Mutating a minibinder against an eL8/eL30/eS12/Gadd45 domain protein

The target is a ribosomal protein eL8/eL30/eS12/Gadd45 domain-containing protein from Clostridia.

Target sequence: MEIKNNTRLYGMLGFAMRAGRVIIGTEIVCSSMSRRGKDSPKLVLVSFTASAGTKKKVLTKSEFYHIDCIVIDIDSGELGRLLGKTYAPTVIAITDERFADEIKRAIGSDNQGGDQ

Starting binder sequence: MSERLKELKKKLLEDPEFRAILKRRGISEENANKLILLGFLVEKAFRNGTPPGDFDLSPDELIDIMIVAFLIAERMPSGERIDDYIKEIKEELQ

Predicted starting complex, target first:
Amino acid sequence: MEIKNNTRLYGMLGFAMRAGRVIIGTEIVCSSMSRRGKDSPKLVLVSFTASAGTKKKVLTKSEFYHIDCIVIDIDSGELGRLLGKTYAPTVIAITDERFADEIKRAIGSDNQGGDQ
Amino acid sequence: MSERLKELKKKLLEDPEFRAILKRRGISEENANKLILLGFLVEKAFRNGTPPGDFDLSPDELIDIMIVAFLIAERMPSGERIDDYIKEIKEELQ
Repeated sequence: MEIKNNTRLYGMLGFAMRAGRVIIGTEIVCSSMSRRGKDSPKLVLVSFTASAGTKKKVLTKSEFYHIDCIVIDIDSGELGRLLGKTYAPTVIAITDERFADEIKRAIGSDNQGGDQ
Repeated sequence: MSERLKELKKKLLEDPEFRAILKRRGISEENANKLILLGFLVEKAFRNGTPPGDFDLSPDELIDIMIVAFLIAERMPSGERIDDYIKEIKEELQ
């Protein structure tokens, strides 16, 4: 299984949570995709442990609203821990554009491919 | 203060994104060392894969120090001990 993220991503996710720039949960993220402004999703991250149905739903809705959506190689238990939660979320969104750009860069650099 | 830290600080002060943060926050070049220290602390946390410690800062200020951490990471040679830079910048603030 190919890994799409790096350890730096873990720190960035924790910091985004501290900065109040993370929406957590499949239903909340999906319902917020139609909103605009500062609090709207700029990047959606889906744990690889999400069900195939959840992945399809979130990817399809993200594409409809023109929001970048990436499946990440972080299981939901670890994602919950990184965000300081006692439960295991499978879907989160980053609401800060600059932070979203850096997270996308970190994911792309870990792949070592010719990502655009 | 080491020559590497002097060079890093010079590159940060010349960077347009860093200067925009100084203007946005009303920070003088003299007070820039505090912002730079916060950036080092955030970058250290990123390297450890953990959230940084408790900062008594607004969410918007946290985003700005995150940007400084990104700028530091781009300019800092790999393999350097970030704790040495943190110690040096703290001494500069004395």

All structures and binding effects described here are computed, and none has been measured.

1. Q: What does F46I+P59G+F70V do to the starting binder? A: Predicted affinity increases, and this candidate becomes the baseline. I46 keeps target R8 and M12 but gives up G11 and F15, while V70 keeps only target E102. Position 59 stays marginal. Binder M66 now reaches target M12 and R98, and binder I63 trades target A19 for F99, so removing bulky rings may let neighbouring side chains settle in.

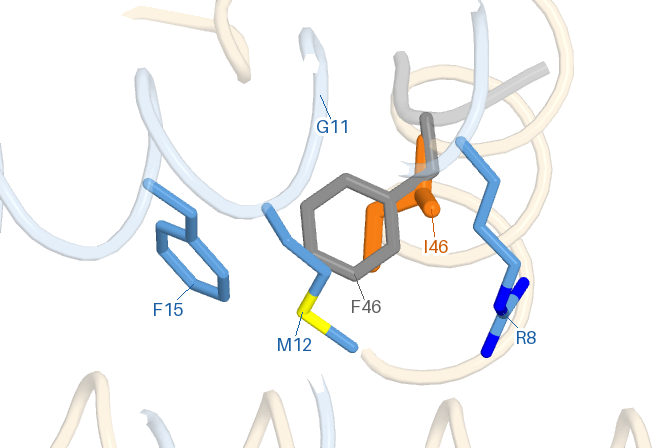
F46I beside target R8, G11, M12 and F15, with the old side chain gray, the new one orange and target residues blue. Here and below, any dashes link polar atoms that lie close in one sampled model; the text follows the consensus of the predictions, so the two can differ.

2. Q: How does V42I+A73L fare? A: It comes out far behind in the prediction, with no reliable placement on the target. V42 rested against target F15, and A73 grazed target R8. Both grow larger, so crowding is possible, but there are no dependable new contacts to confirm it.

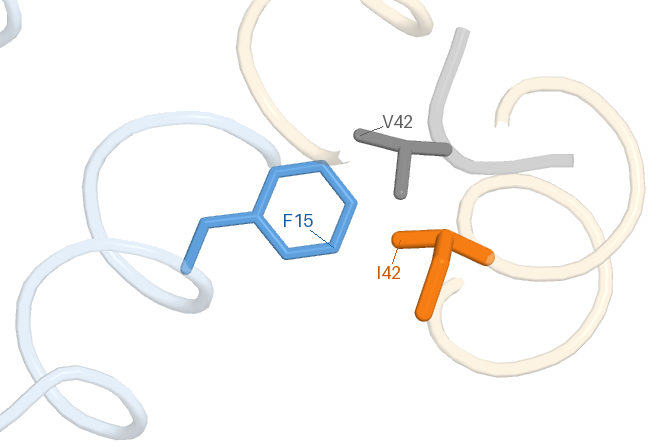
V42I with target F15.

3. Q: What follows from I67F+E74R? A: The modelled interface deteriorates. R74 turns a repulsion with target E102 into a salt bridge, but sits near the positive target R105. F67 touches target R98, as I67 did. Binder I63 regains target A19 but loses D96 and F99, and binder M66 loses target M12, which may outweigh the new charge pair.

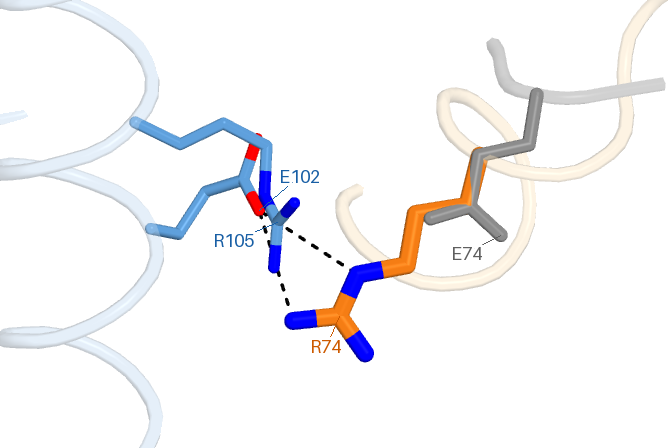
E74R with target E102 and R105.

4. Q: How does I63A+M66F+V70H compare with the baseline? A: It is expected to be a weaker binder. H70 adds a hydrogen bond to target E102, but A63 only skims the surface that I63 covered. F66 gains target E102 while leaving M12 and F15, perhaps a poor trade of nonpolar partners for a charged one.

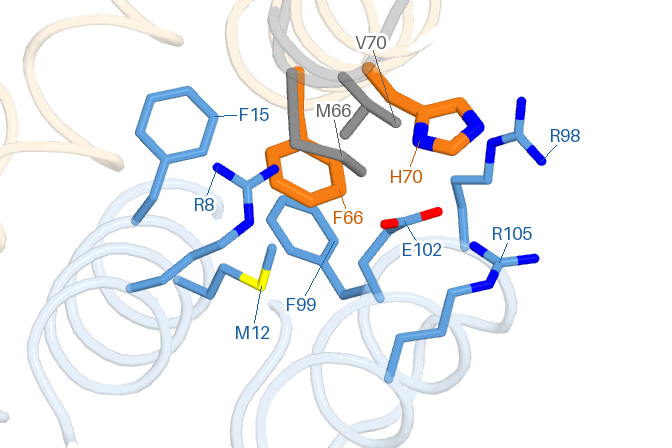
M66F and V70H among target R8, M12, F15, R98, F99, E102 and R105.

5. Q: What is the effect of E17Q+I46L? A: Predicted affinity decreases. L46 retains target R8 and M12 and adds G11, but neutral Q17 cannot keep the salt bridge that E17 made with target R98. That loss is the likelier cause, though the mutations are not separated.

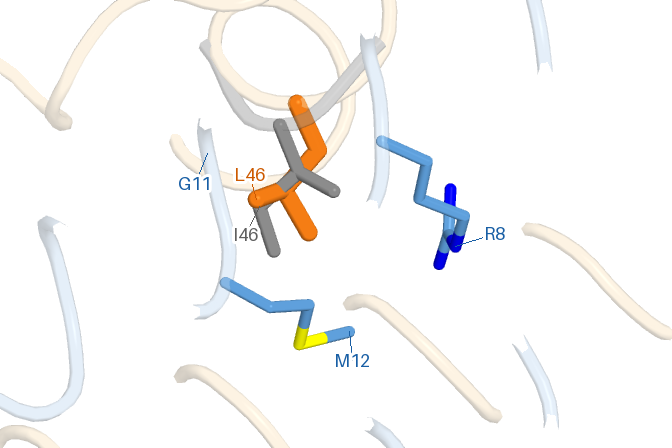
I46L with target R8, G11 and M12.

6. Q: Where does L62Y+I67H land? A: It falls far behind in the prediction, and its binding position is uncertain. L62 lay against target F15, R18 and A19, and I67 against target R98. A bulky tyrosine or a more polar histidine may fit these places poorly.

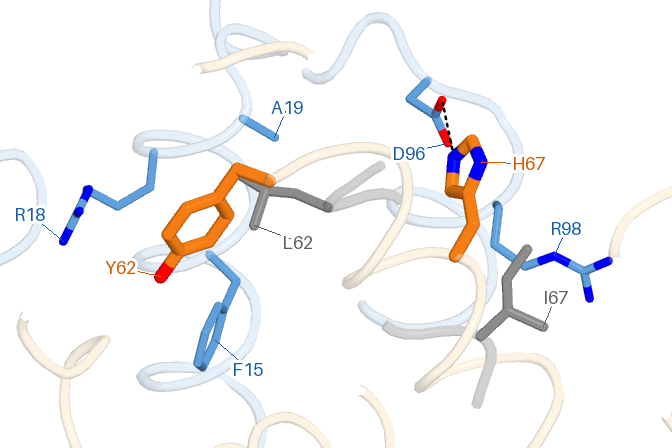
L62Y and I67H with target F15, R18, A19, D96 and R98.

7. Q: What happens with I46M+M66F? A: The modelled interface deteriorates. M46 loses target M12 and only brushes R8, while F66 exchanges target M12 and R98 for E102. The salt bridges from binder E17 to target R98 and binder E43 to target R8 also vanish. Neither mutated position now covers target M12, which plausibly matters.

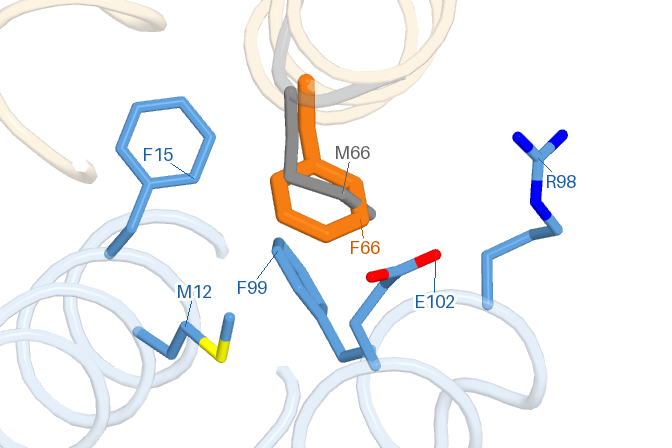
M66F with target M12, F15, R98, F99 and E102.

8. Q: How does I63D+M66F perform? A: This candidate comes out behind in the prediction. D63 forms a salt bridge with target R21, but gives up the contact with F99 and places a negative charge beside D96. F66 again misses target M12, and binder I67 loses target R98. Nonpolar contact may be worth more here than an extra charge pair.

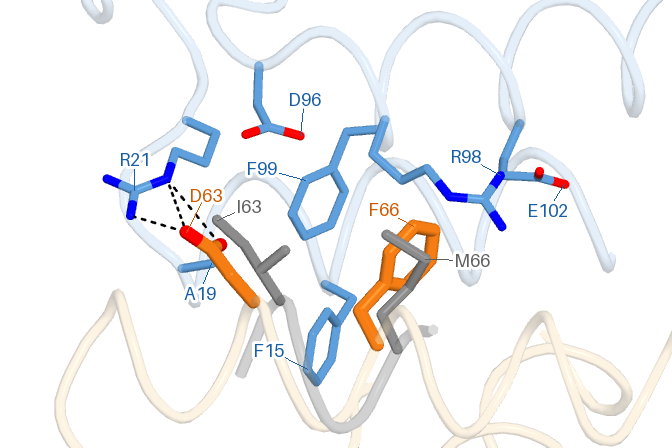
M66F and I63D with target F15, A19, R21, D96, R98, F99 and E102.

9. Q: What does E17Q+G49D bring? A: Predicted affinity decreases sharply. Q17 again forfeits the salt bridge to target R98, although binder D64 picks one up. G49 lay lightly against target T7, Y10 and G11, whereas D49 finds no lasting partner. Binder I46 also loses target M12, and binder M66 loses target R98. The loop may need glycine's small size or flexibility.

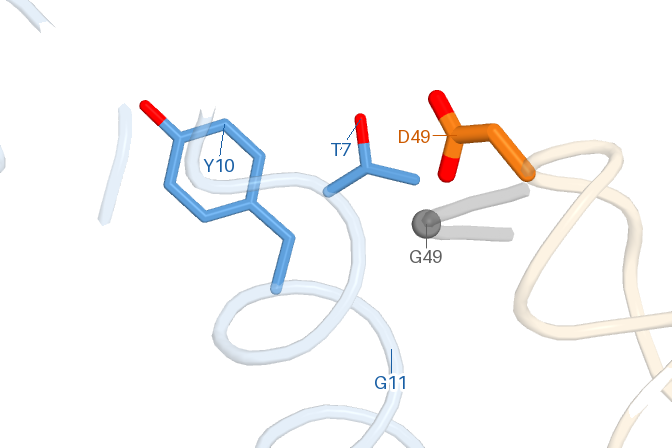
G49D with target T7, Y10 and G11.

10. Q: What is predicted for E17R+I63L+A73R? A: It is expected to be a much weaker binder. R17 replaces the salt bridge to target R98 with a position near target R105, and R73 lies against target R8. Both put positive charge next to positive charge, a likely penalty. L63 keeps target D96 and F99 but loses R21.

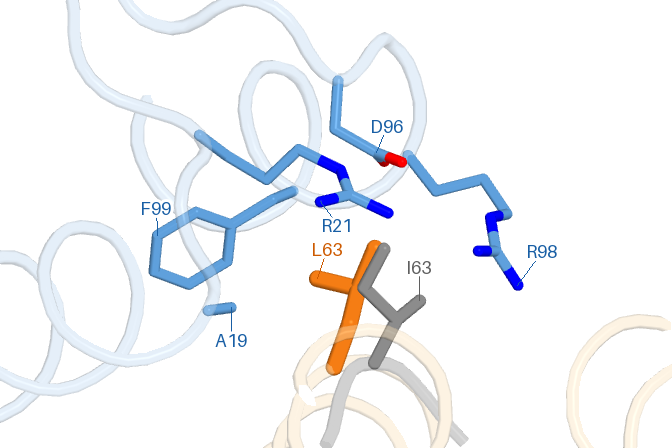
I63L with target A19, R21, D96, R98 and F99.

11. Q: How does D60E+I63A turn out? A: The modelled interface improves, making this the new baseline. E60 preserves the salt bridge to target R21, and A63 makes only light contact. Binder I46 gains target G11, binder M66 gains target A16, and binder L57 forms a backbone hydrogen bond with target R18, though binder M66 and I67 lose target R98. The smaller alanine may allow a closer fit, suggesting that candidate 4 suffered from its other mutations.

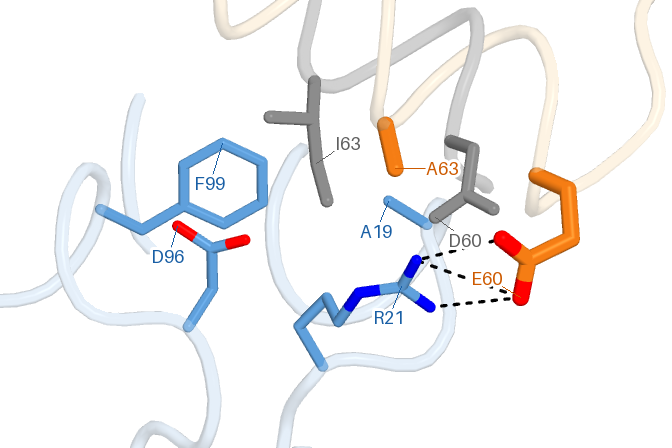
I63A and D60E with target A19, R21, D96 and F99.

12. Q: What does G59P+E60D do? A: It comes out ahead in the prediction and is carried forward. Both positions return to their starting residues. P59 now rests against target A19, which G59 hardly reached, and D60 keeps the salt bridge to target R21. Proline may also steady the start of helix 4. The earlier gains evidently do not depend on keeping G59 or E60.

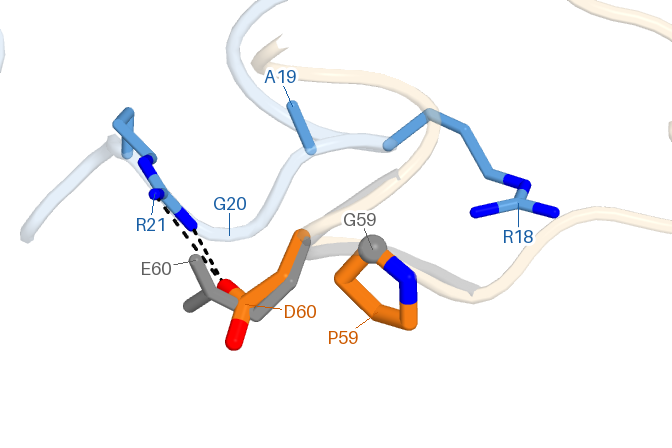
G59P and E60D with target R18, A19, G20 and R21.

13. Q: How does E17D+I46S+P52M fare? A: Predicted affinity drops steeply, and no trustworthy complex emerges. In the baseline, E17 pairs with target R98, I46 covers target R8, G11, M12 and F15, and P52 meets target G14, F15 and R18. A shorter acid, a small polar serine or a loosened loop could each contribute.

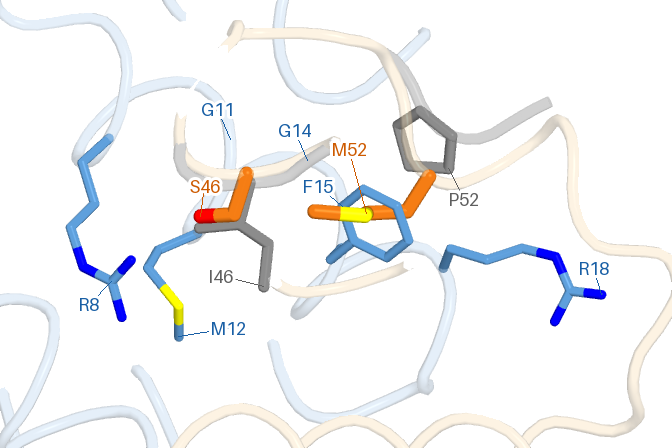
I46S and P52M, laid onto the baseline's pose, with target R8, G11, M12, G14, F15 and R18.

14. Q: What results from D60M+L71Y? A: The candidate is expected to be a far weaker binder, without a dependable docking position. Methionine cannot reproduce the salt bridge from D60 to target R21. L71 only grazed target R98, so the contacts say little about the tyrosine's part.

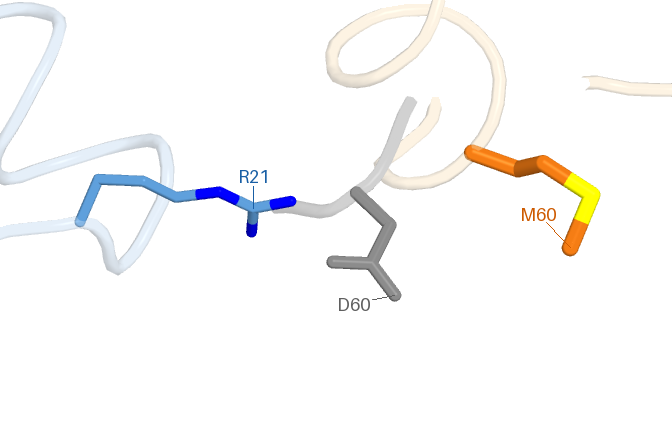
D60M, laid onto the baseline's pose, with target R21.

15. Q: How does S58A+D60P+E74V compare? A: The modelled interface deteriorates badly, leaving the binder's placement unresolved. S58 had no stable target partner, but D60 paired with target R21, and E74 in this baseline pairs with target R98. Losing these acids may cost more than relieving the repulsion between binder E74 and target E102 can repay.

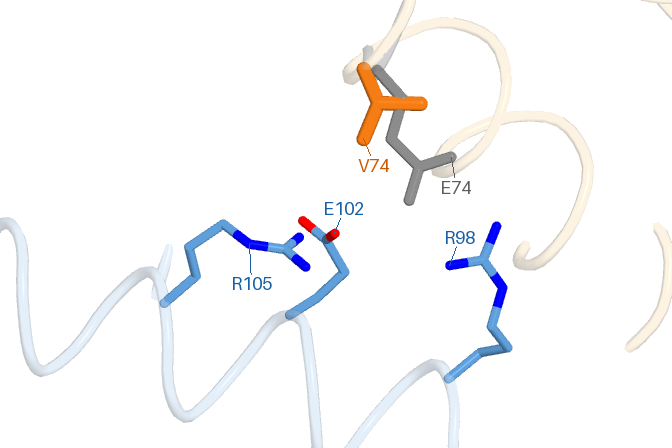
E74V, laid onto the baseline's pose, with target R98, E102 and R105.

16. Q: What is the effect of V70L+A73Y? A: Predicted affinity increases, and the candidate becomes the baseline. L70 keeps target E102 and also reaches R98. Y73 lies against target R8, which A73 scarcely met, and binder R47 no longer sits near that like charge. Leucine and tyrosine probably cover the nonpolar stretches of these long side chains without adding repulsion.

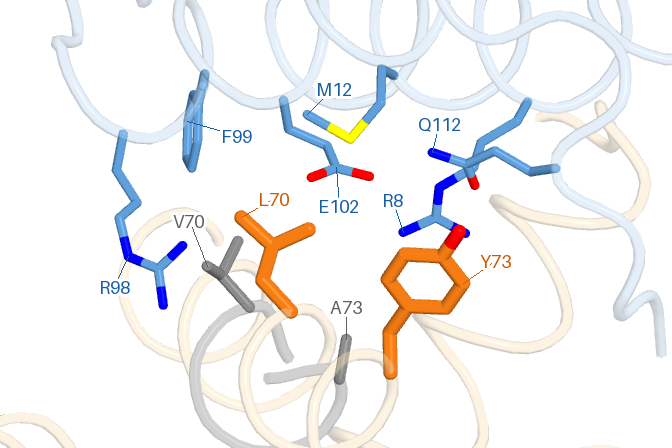
V70L and A73Y with target R8, M12, R98, F99, E102 and Q112.

Candidate 16 is the best overall and comes out far ahead of the start in the prediction, with a confidently modelled interface. Its net mutations are F46I+I63A+F70L+A73Y.

Final binder sequence: MSERLKELKKKLLEDPEFRAILKRRGISEENANKLILLGFLVEKAIRNGTPPGDFDLSPDELADIMIVALLIYERMPSGERIDDYIKEIKEELQ

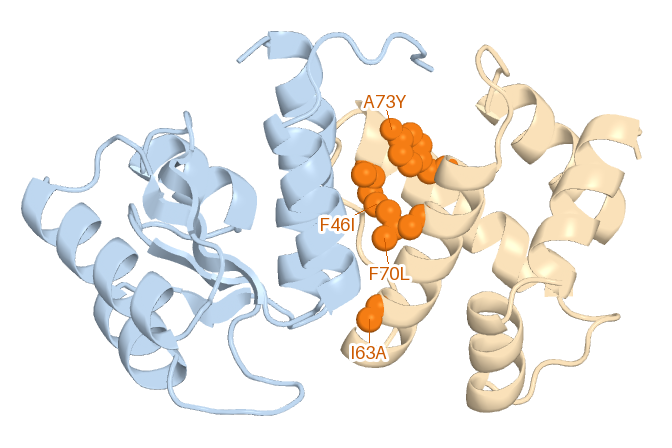
The final complex, with the target pale blue, the binder pale orange and side chains that differ from the start as orange spheres.

The predictions favor a nonpolar centre over target M12, F15, A16, A19 and F99, supplied by binder V42, A45, I46, P52, F55, P59, L62, A63 and M66. The best combination has isoleucine at 46, a small residue at 63 and flexible methionine at 66. Beside this centre, it places binder L70 against target R98 and E102, binder Y73 against target R8, and the backbone of binder G49 against target T7.

Around the edge, the predictions favor acids facing the target's arginines: binder E17 and E74 for R98, binder E43 for R8, and aspartate or glutamate at binder position 60 for R21. They disfavor candidates that remove these acids, bring arginine near target R8 or R105, put phenylalanine at 66, or replace G49 with aspartate. Because every candidate combines mutations, these preferences for individual positions remain inferences.